# Interface mutations in a nanobody against a bacterial DinB-like protein

The target is a bacterial DinB-like domain-containing protein.

Target sequence: MDPRLKRLQEEVASAIAAVPPERWHSGPPGKWCAAEILEHLYLTYTGTMKGLERMTAAGKPLAMSATWAQRGRFLVVLGLGWMPSGREAPAMALPRGLPPEKVLAEIGVKIREMDECIRRCEEKFGAKTKLLDHPILGPLTGTQWRKFHLVHGRHHAKQIRRRGELGER

Starting nanobody, numbered sequentially: QLQLVESGGGLVQPGGSLRLSCEASGFTVSDRLMYWYRQAPGKQRELVAFIVSNGFTHYADSVKGRFTISRDNAKNTVYLQMNSLRPEDTAIYYCVTTEYKNKKTKAYWGKGTPVTVSS

This is the structural model for those sequences.
């Protein structure tokens, strides 16, 4: 498995482990609790695989030209490793209240399956080919998708840890 | 009703070993996320290890390579094998499980078993 996604598995597991289970559903009004953030990550990985499956079924990459705003965010996120705050998640990645034990049991496997899915797309279309559009960052290669997920995962891992510290922020 | 009973704590010299046991009733340990937590005097509770229903395990950095969480499904029991014990491992060790109902997680804690590591 790609080293970035192996690191992602470890950092996600470590983050939720730092939160006592009785605090998993605590948090500030209007913000996700630790369990919801974990579920968001799980749905994000599943959603990436579904997008790649649609691309594979189409027989060609589903990537478009990046807008100027996407190019700027691409440089910040992938170049600097920094996730902007305040962006809304796509509907498919919104938490629905899945059991946290199910999410935790499956999220590591989903990260590995996502890596395998990316690898198969790279083998079929080329490692430098833009495979699929990210709604915020624009078209990404397989390597860029992996880097995005690590940056995004680290951002949310920090949020999960903060929910465990005080339960009020 | 869910119950967790820890045993196996005691006094041990540095470098020694202990095996903690947690016998569960009212549920099946292989169907659940099972944890070991510890609390040293004057400290907050901290995670030691957990095991998920599919067998995935996680360890706190302070115990990696020295402690092993496992389970015996026939005995409905979770274990913590503690090797190369250090004085900083002195704590009360708690077996924990969680129940998810009505979109909330409820934690169930055992009474704890004390471990003292001193010369």
């Amino acid at each position: 498995m790609d080293p970035r996604l192996k690191r992602l598995q470890e950092e996600v597991a470590s983050a939720i482990a730092a939160v006592p289970p009785e605090r998993w559903h605590s948090g500030p009004p209007g913000k996700w609790c630790a369990a919801e953030i974990l579920e968001h990550l799980y749905l994000t990985y599943t959603g990436t695989m579904k997008g790649l499956e649609r691309m594979t079924a189409a027989g060609k990459p589903l990537a478009m030209s990046a807008t100027w705003a996407q190019r700027g965010r691409f440089l910040v996120v992938l170049g600097l490793g920094w996730m902007p705050s305040g962006r809304e998640a796509p509907a498919m990645a919104l938490p629905r209240g899945l059991p946290p034990e199910k999410v935790l049991a499956e999220i590591g496997v989903k990260i590995r399956e996502m890596d395998e899915c990316i690898r198969r797309c790279e083998e079929k279309f080329g490692a430098k080919t833009k495979l699929l559009d990210h709604p915020i960052l624009g078209p990404l290669t397989g390597t860029q998708w992996r880097k995005f997920h690590l940056v995004h995962g680290r951002h949310h891992a920090k949020q999960i840890r903060r929910r465990g510290e005080l339960g009020e922020r | 009703q869910l119950q967790l009973v820890e045993s196996g704590g005691g006094l041990v010299q540095p470098g020694g070993s202990l095996r903690l046991s947690c016998e569960a009733s009212g549920f099946t340990v292989s169907d659940r996320l099972m944890y070991w937590y510890r609390q040293a005097p004057g400290k907050q509770r901290e995670l030691v290890a957990f095991i998920v229903s599919n067998g995935f395990t996680h360890y706190a950095d302070s115990v990696k390579g020295r402690f092993t969480i496992s389970r015996d499904n026939a005995k409905n029991t979770v274990y913590l094998q503690m090797n190369s014990l250090r004085p900083e491992d002195t704590a009360i060790y708690y077996c924990v499980t969680t129940e998810y109902k009505n979109k909330k997680t409820k934690a169930y804690w055992g009474k704890g078993t004390p471990v003292t590591v001193s010369s």

None of these designs has been made or tested, so all structures and binding effects are computed predictions.

## CDR2 and CDR3 against the target's helices and loops

Trial 1 combines V52N and H58I, and the predicted verdict is reduced binding. In the starting CDR2, V52 rests on target A105, and H58 lies against target S14 and A17. The variant cannot be placed reliably on the target, so contacts do not show which mutation is responsible. The starting design remains the baseline.

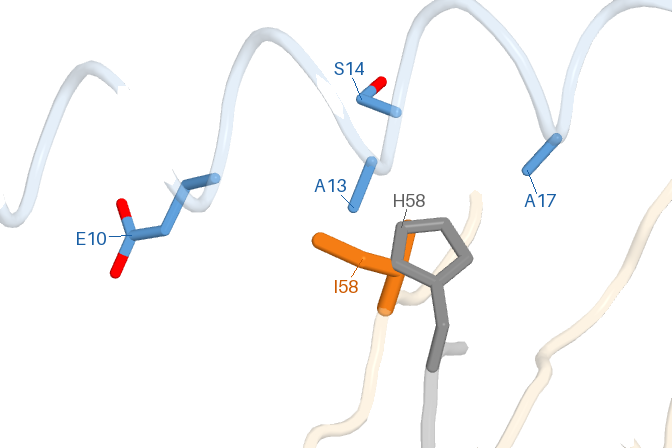
H58I beside target E10, A13, S14 and A17, with the old side chain gray, the new one orange and target residues blue. The close-ups each come from a single predicted structure, whose polar contacts are dashed; a bond that most other predictions lack is treated as absent in the text.

For V52L with T105S, in trial 2, the model expects binding to fall. L52 meets target L104 instead of A105, while binder L33 loses L104. In CDR3, S105 keeps the hydrogen bonds to target H25 but, lacking threonine's methyl group, no longer touches target P21. Either change could be costly, and neither is kept.

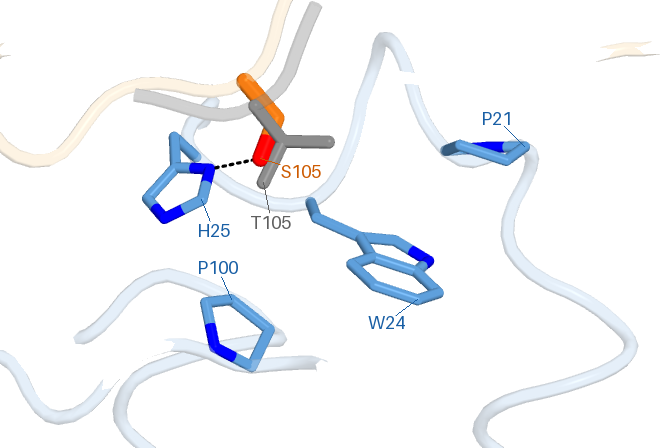
T105S with target P21, W24, H25 and P100.

In trial 3, the T98R variant is predicted to be a far worse binder than the baseline. T98, in CDR3, touches target P21 and hydrogen-bonds to target E101. Arginine might in principle pair with that glutamate, but no dependable bound structure emerges, perhaps because the long side chain lacks room. T98 stays.

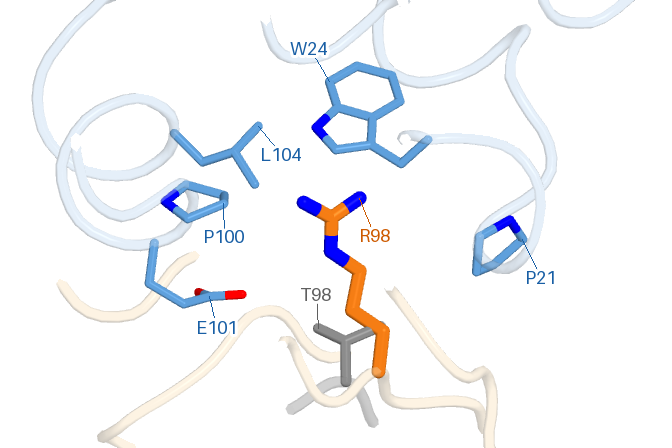
T98R among target P21, W24, P100, E101 and L104.

Under V52T, in trial 4, predicted affinity moves upward. Valine touches only target A105, whereas threonine also reaches L104. Binder N54 gains packing against A105, although binder Y35 and Y37 lose target W24 and P21, respectively. Threonine preserves valine's small branched shape while adding a hydroxyl, which may suit a partly exposed helix surface. This variant becomes the baseline.

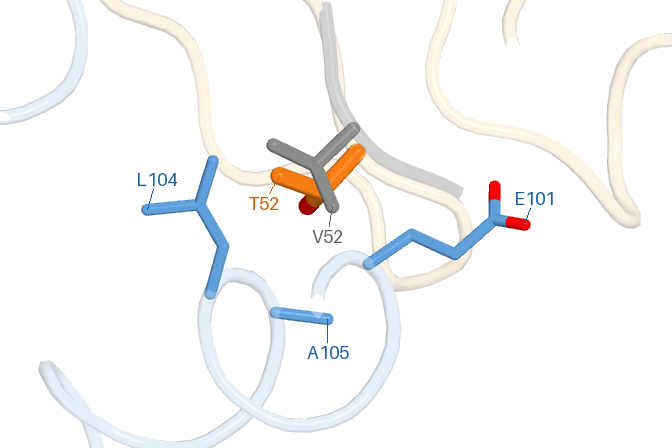
V52T beside target E101, L104 and A105.

Trial 5 alters the binder by K103R, and its modelled grip stays about as it was. This CDR3 lysine only grazes target H25. Arginine also brushes target R96 and G97, apparently too lightly to matter, and K103 is retained.

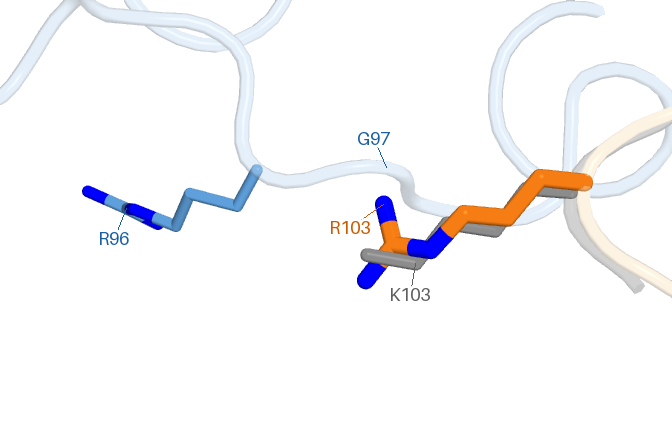
K103R near target R96 and G97.

If T98V is made, as in trial 6, binding is expected to be poorer. Both side chains lie against target P21, so the contacts do not explain the loss. Valine replaces a hydroxyl with a methyl, which may be unfavorable near the charged target E101, even though this baseline shows no hydrogen bond there. The mutation is dropped.

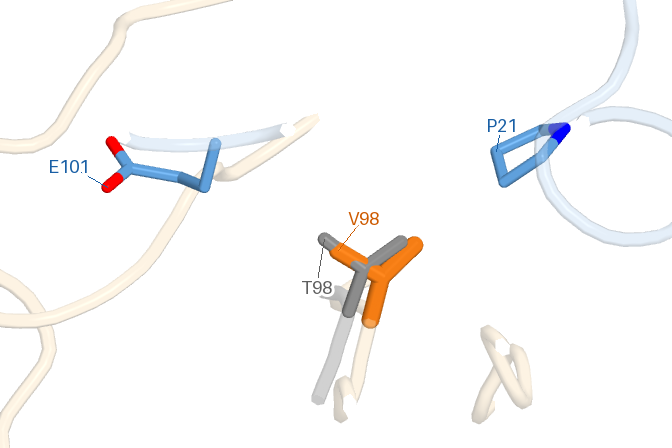
T98V with target P21 and E101.

Trial 7 pairs H58Y with T105I, and the computed verdict is sharply reduced binding. Y58 covers target A13, S14 and A17, as histidine does. I105 leaves target P21 for W24, H25 and P100, and forfeits both backbone and side-chain hydrogen bonding to H25. Packing also shifts elsewhere: binder F50 trades target L104 for I16, and binder L33 loses target W24. The lost hydrogen bonds are a plausible cause, though this trial cannot separate the mutations. The baseline stands.

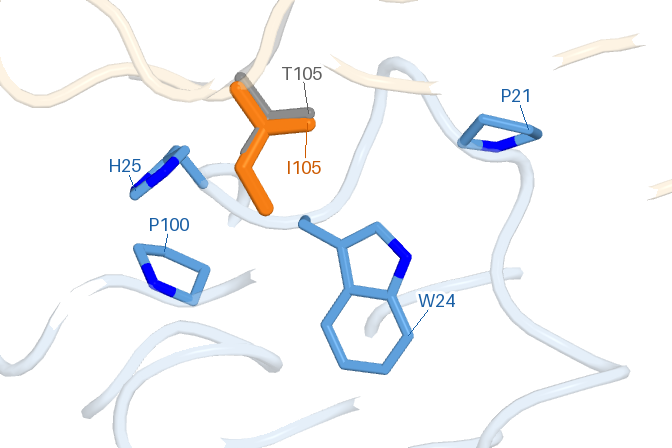
T105I with target P21, W24, H25 and P100.

## CDR1 and CDR3 around target W24 and E101

For L33R, in trial 8, the model expects binding to fall steeply. L33, in CDR1, nestles among target W24, E101 and L104, and the arginine variant finds no convincing placement. Burying a charge beside tryptophan and leucine probably costs more than the glutamate could repay. L33 stays.

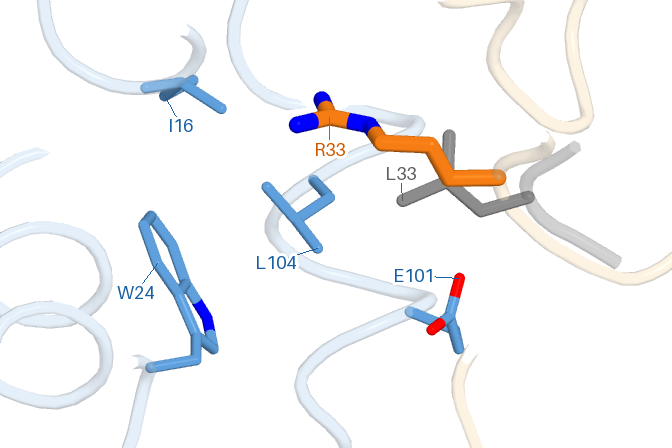
L33R among target I16, W24, E101 and L104.

In trial 9, the R32K variant is predicted to be a better binder than the baseline. R32 scarcely reaches target E101, whereas K32 forms a salt bridge with it. Binder T98 also regains its hydrogen bond to E101, and binder T105 picks up target W24. Because the charge is unchanged, the benefit probably comes from the fit of lysine's smaller tip. R32K joins V52T in the baseline.

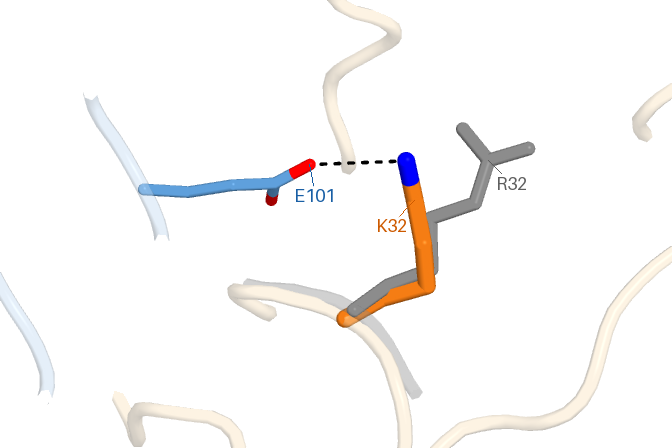
R32K beside target E101.

Under F56I and Y100L, in trial 10, predicted affinity moves far downward. Binder F56 rests on target A13, while Y100 in CDR3 lies against target H25, P99 and P100 and hydrogen-bonds to the backbone of G97. Leucine offers neither the ring nor the hydroxyl, but the variant's placement is too uncertain to apportion the loss. Both mutations are dropped.

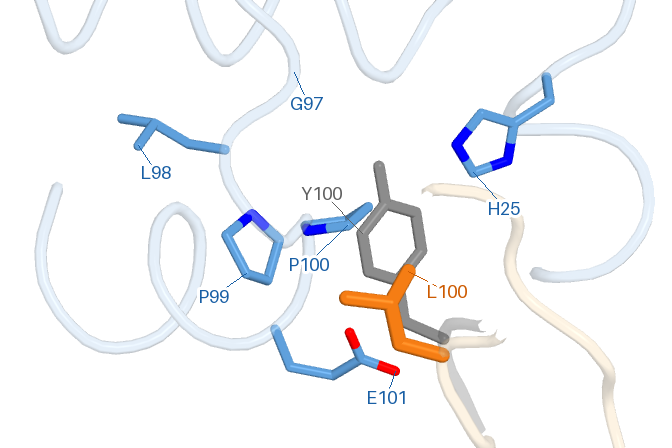
Y100L with target H25 and the stretch from G97 to E101.

Trial 11 alters the binder by K103I and T105V, and its modelled grip loosens greatly. K103 only skims target H25, R96 and G97, whereas T105 sits against target P21 and W24 and hydrogen-bonds to H25. No reliable complex is obtained. Loss of the threonine hydroxyl seems the likelier cause, although K103I may contribute. Neither is kept.

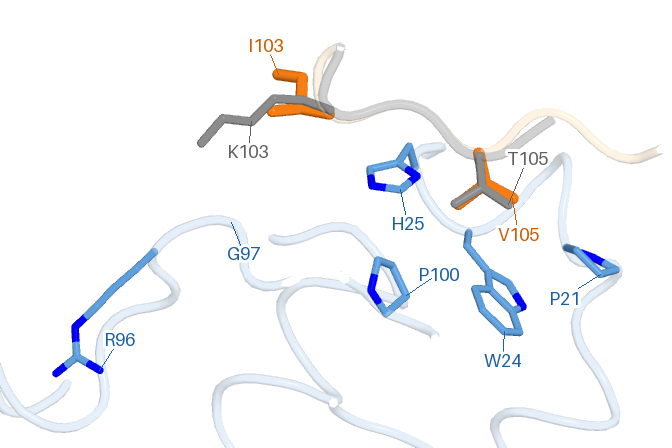
T105V and K103I with target P21, W24, H25, R96, G97 and P100.

## The aromatic face and the interface rim

If Y35F and H58Y are made together, as in trial 12, binding is expected to be better. F35, in CDR1, keeps target P21 and adds W24, a nonpolar patch that may prefer a ring without a hydroxyl. Y58 extends from target A13 and S14 to A17, and framework Y37 regains target P21. Both mutations enter the baseline, their separate contributions unresolved by this trial.

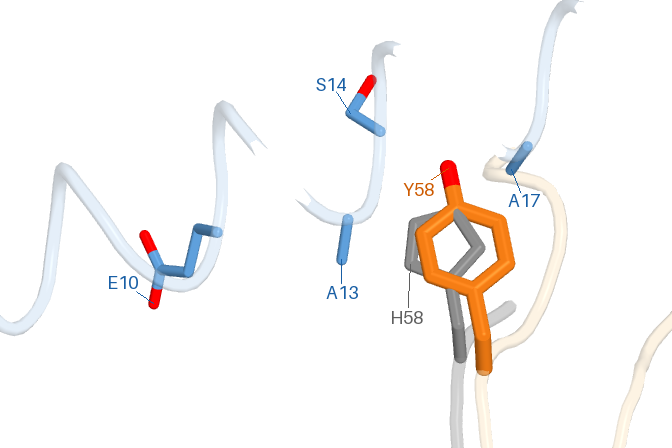
H58Y beside target E10, A13, S14 and A17.

Trial 13 makes the reversion Y58H, and the predicted verdict is essentially unchanged binding. Histidine keeps target A13 and S14 but gives up A17. This suggests that Y35F supplies most of the preceding gain, and that T105I is the main liability in trial 7. The baseline keeps Y58.

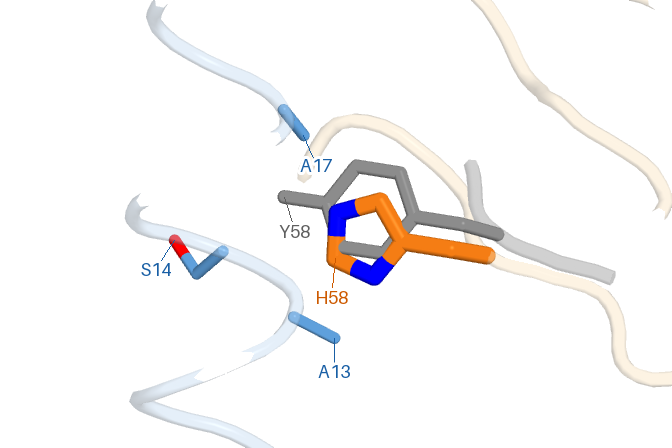
Y58H beside target A13, S14 and A17.

For K103H, in trial 14, the model expects binding to hold. Lysine grazes target H25 and R96, and histidine adds only a faint touch on G97, again suggesting a peripheral position. A backbone hydrogen bond from binder L33 to target E101 disappears without evident cost. K103 stays.

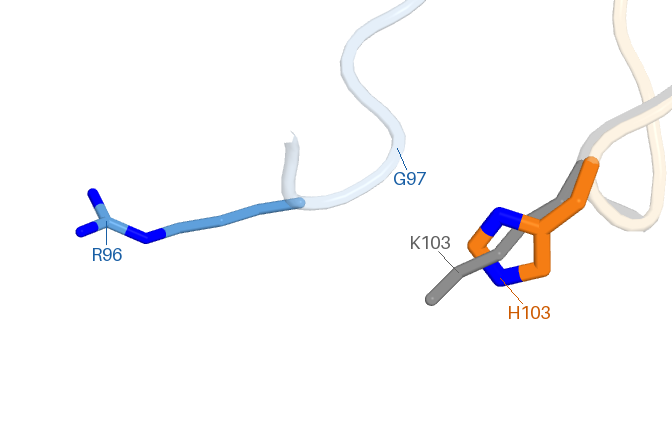
K103H near target R96 and G97.

In trial 15, the Y58L variant is predicted to be a worse binder than the baseline. Tyrosine spans target A13, S14 and A17, but leucine reaches only A13, and binder T52 loses target L104. A flat ring, whether tyrosine or histidine, seems to cover these small helical residues better than a branched chain does. Y58 is retained.

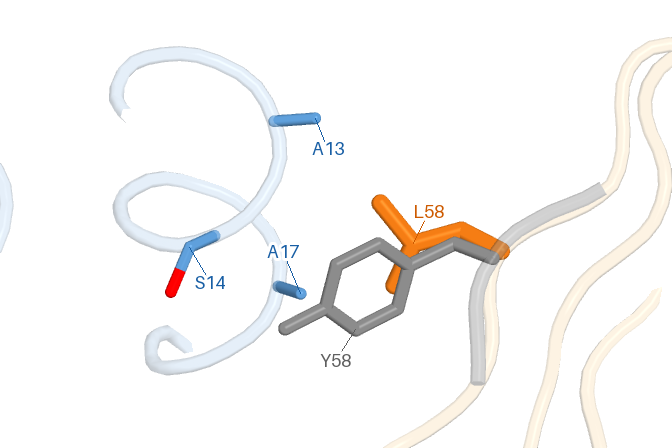
Y58L beside target A13, S14 and A17.

Under F56Y, in trial 16, predicted affinity hardly moves. The ring's contact with target A13 becomes marginal, and binder L33 loses its backbone hydrogen bond to target E101. The added hydroxyl finds no partner on the target, and the baseline keeps F56.

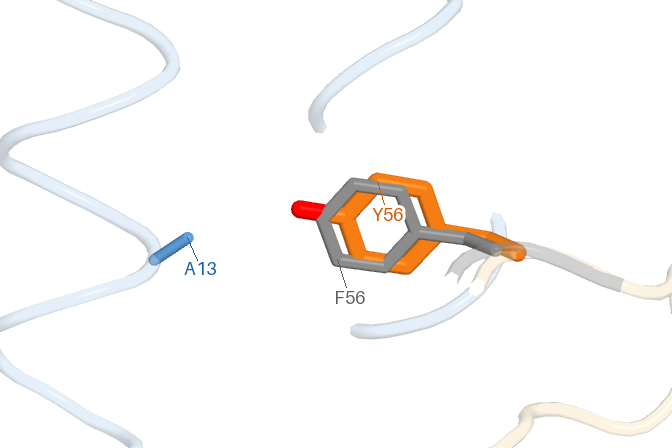
F56Y beside target A13.

Trial 17 alters the binder by Y58V and Y100E, and its modelled grip becomes far looser. V58 keeps target A13 but loses S14 and A17. E100 hydrogen-bonds to target H25 and still touches P100, but gives up tyrosine's packing on L98 and P99 and its bond to the G97 backbone. Binder T105 also loses its backbone hydrogen bond to H25. Removing either ring could contribute, and neither mutation is kept.

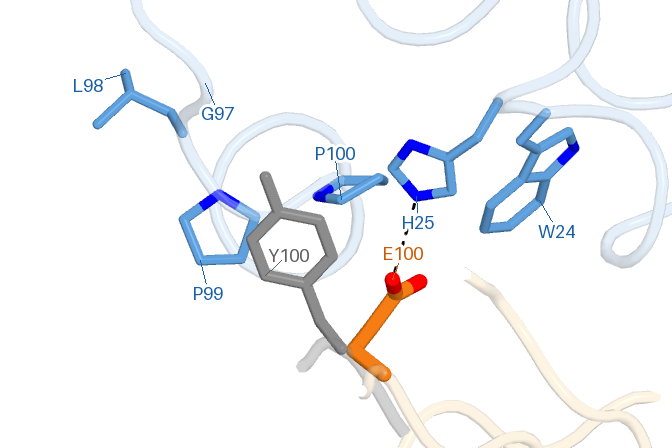
Y100E with target W24, H25, G97, L98, P99 and P100.

## The complete interface

The best design is the trial 12 variant, which carries R32K, Y35F, V52T and H58Y. It is predicted to bind far better than the starting nanobody, and its interface is modelled with confidence.

Final sequence: QLQLVESGGGLVQPGGSLRLSCEASGFTVSDKLMFWYRQAPGKQRELVAFITSNGFTYYADSVKGRFTISRDNAKNTVYLQMNSLRPEDTAIYYCVTTEYKNKKTKAYWGKGTPVTVSS

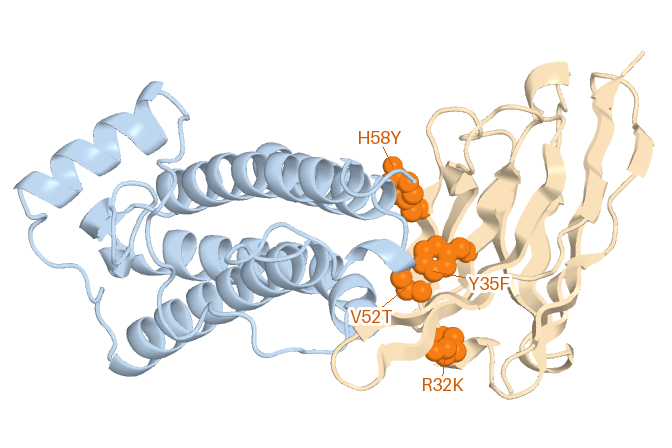
The final complex, with the target pale blue, the binder pale orange and side chains that differ from the start as orange spheres.

The predictions favor a binder that covers target P21, W24 and L104 with nonpolar side chains, notably leucine at 33 and phenylalanine at 35. Around them, they favor lysine at 32 to pair with target E101, and compact threonines at 52 and 98. Threonine at 105, bonded to target H25, and tyrosine at 100, laid along target G97 to P100, also appear important, although the evidence for each comes only from paired mutations.

Binder position 58 does best with a flat ring, either tyrosine or histidine. Position 56 accepts phenylalanine or tyrosine, and 103 accepts lysine, arginine or histidine. The predictions disfavor arginine at 33 or 98, valine at 98 and branched aliphatic side chains at 58, and probably also removal of the ring at 100 or the hydroxyl at 105.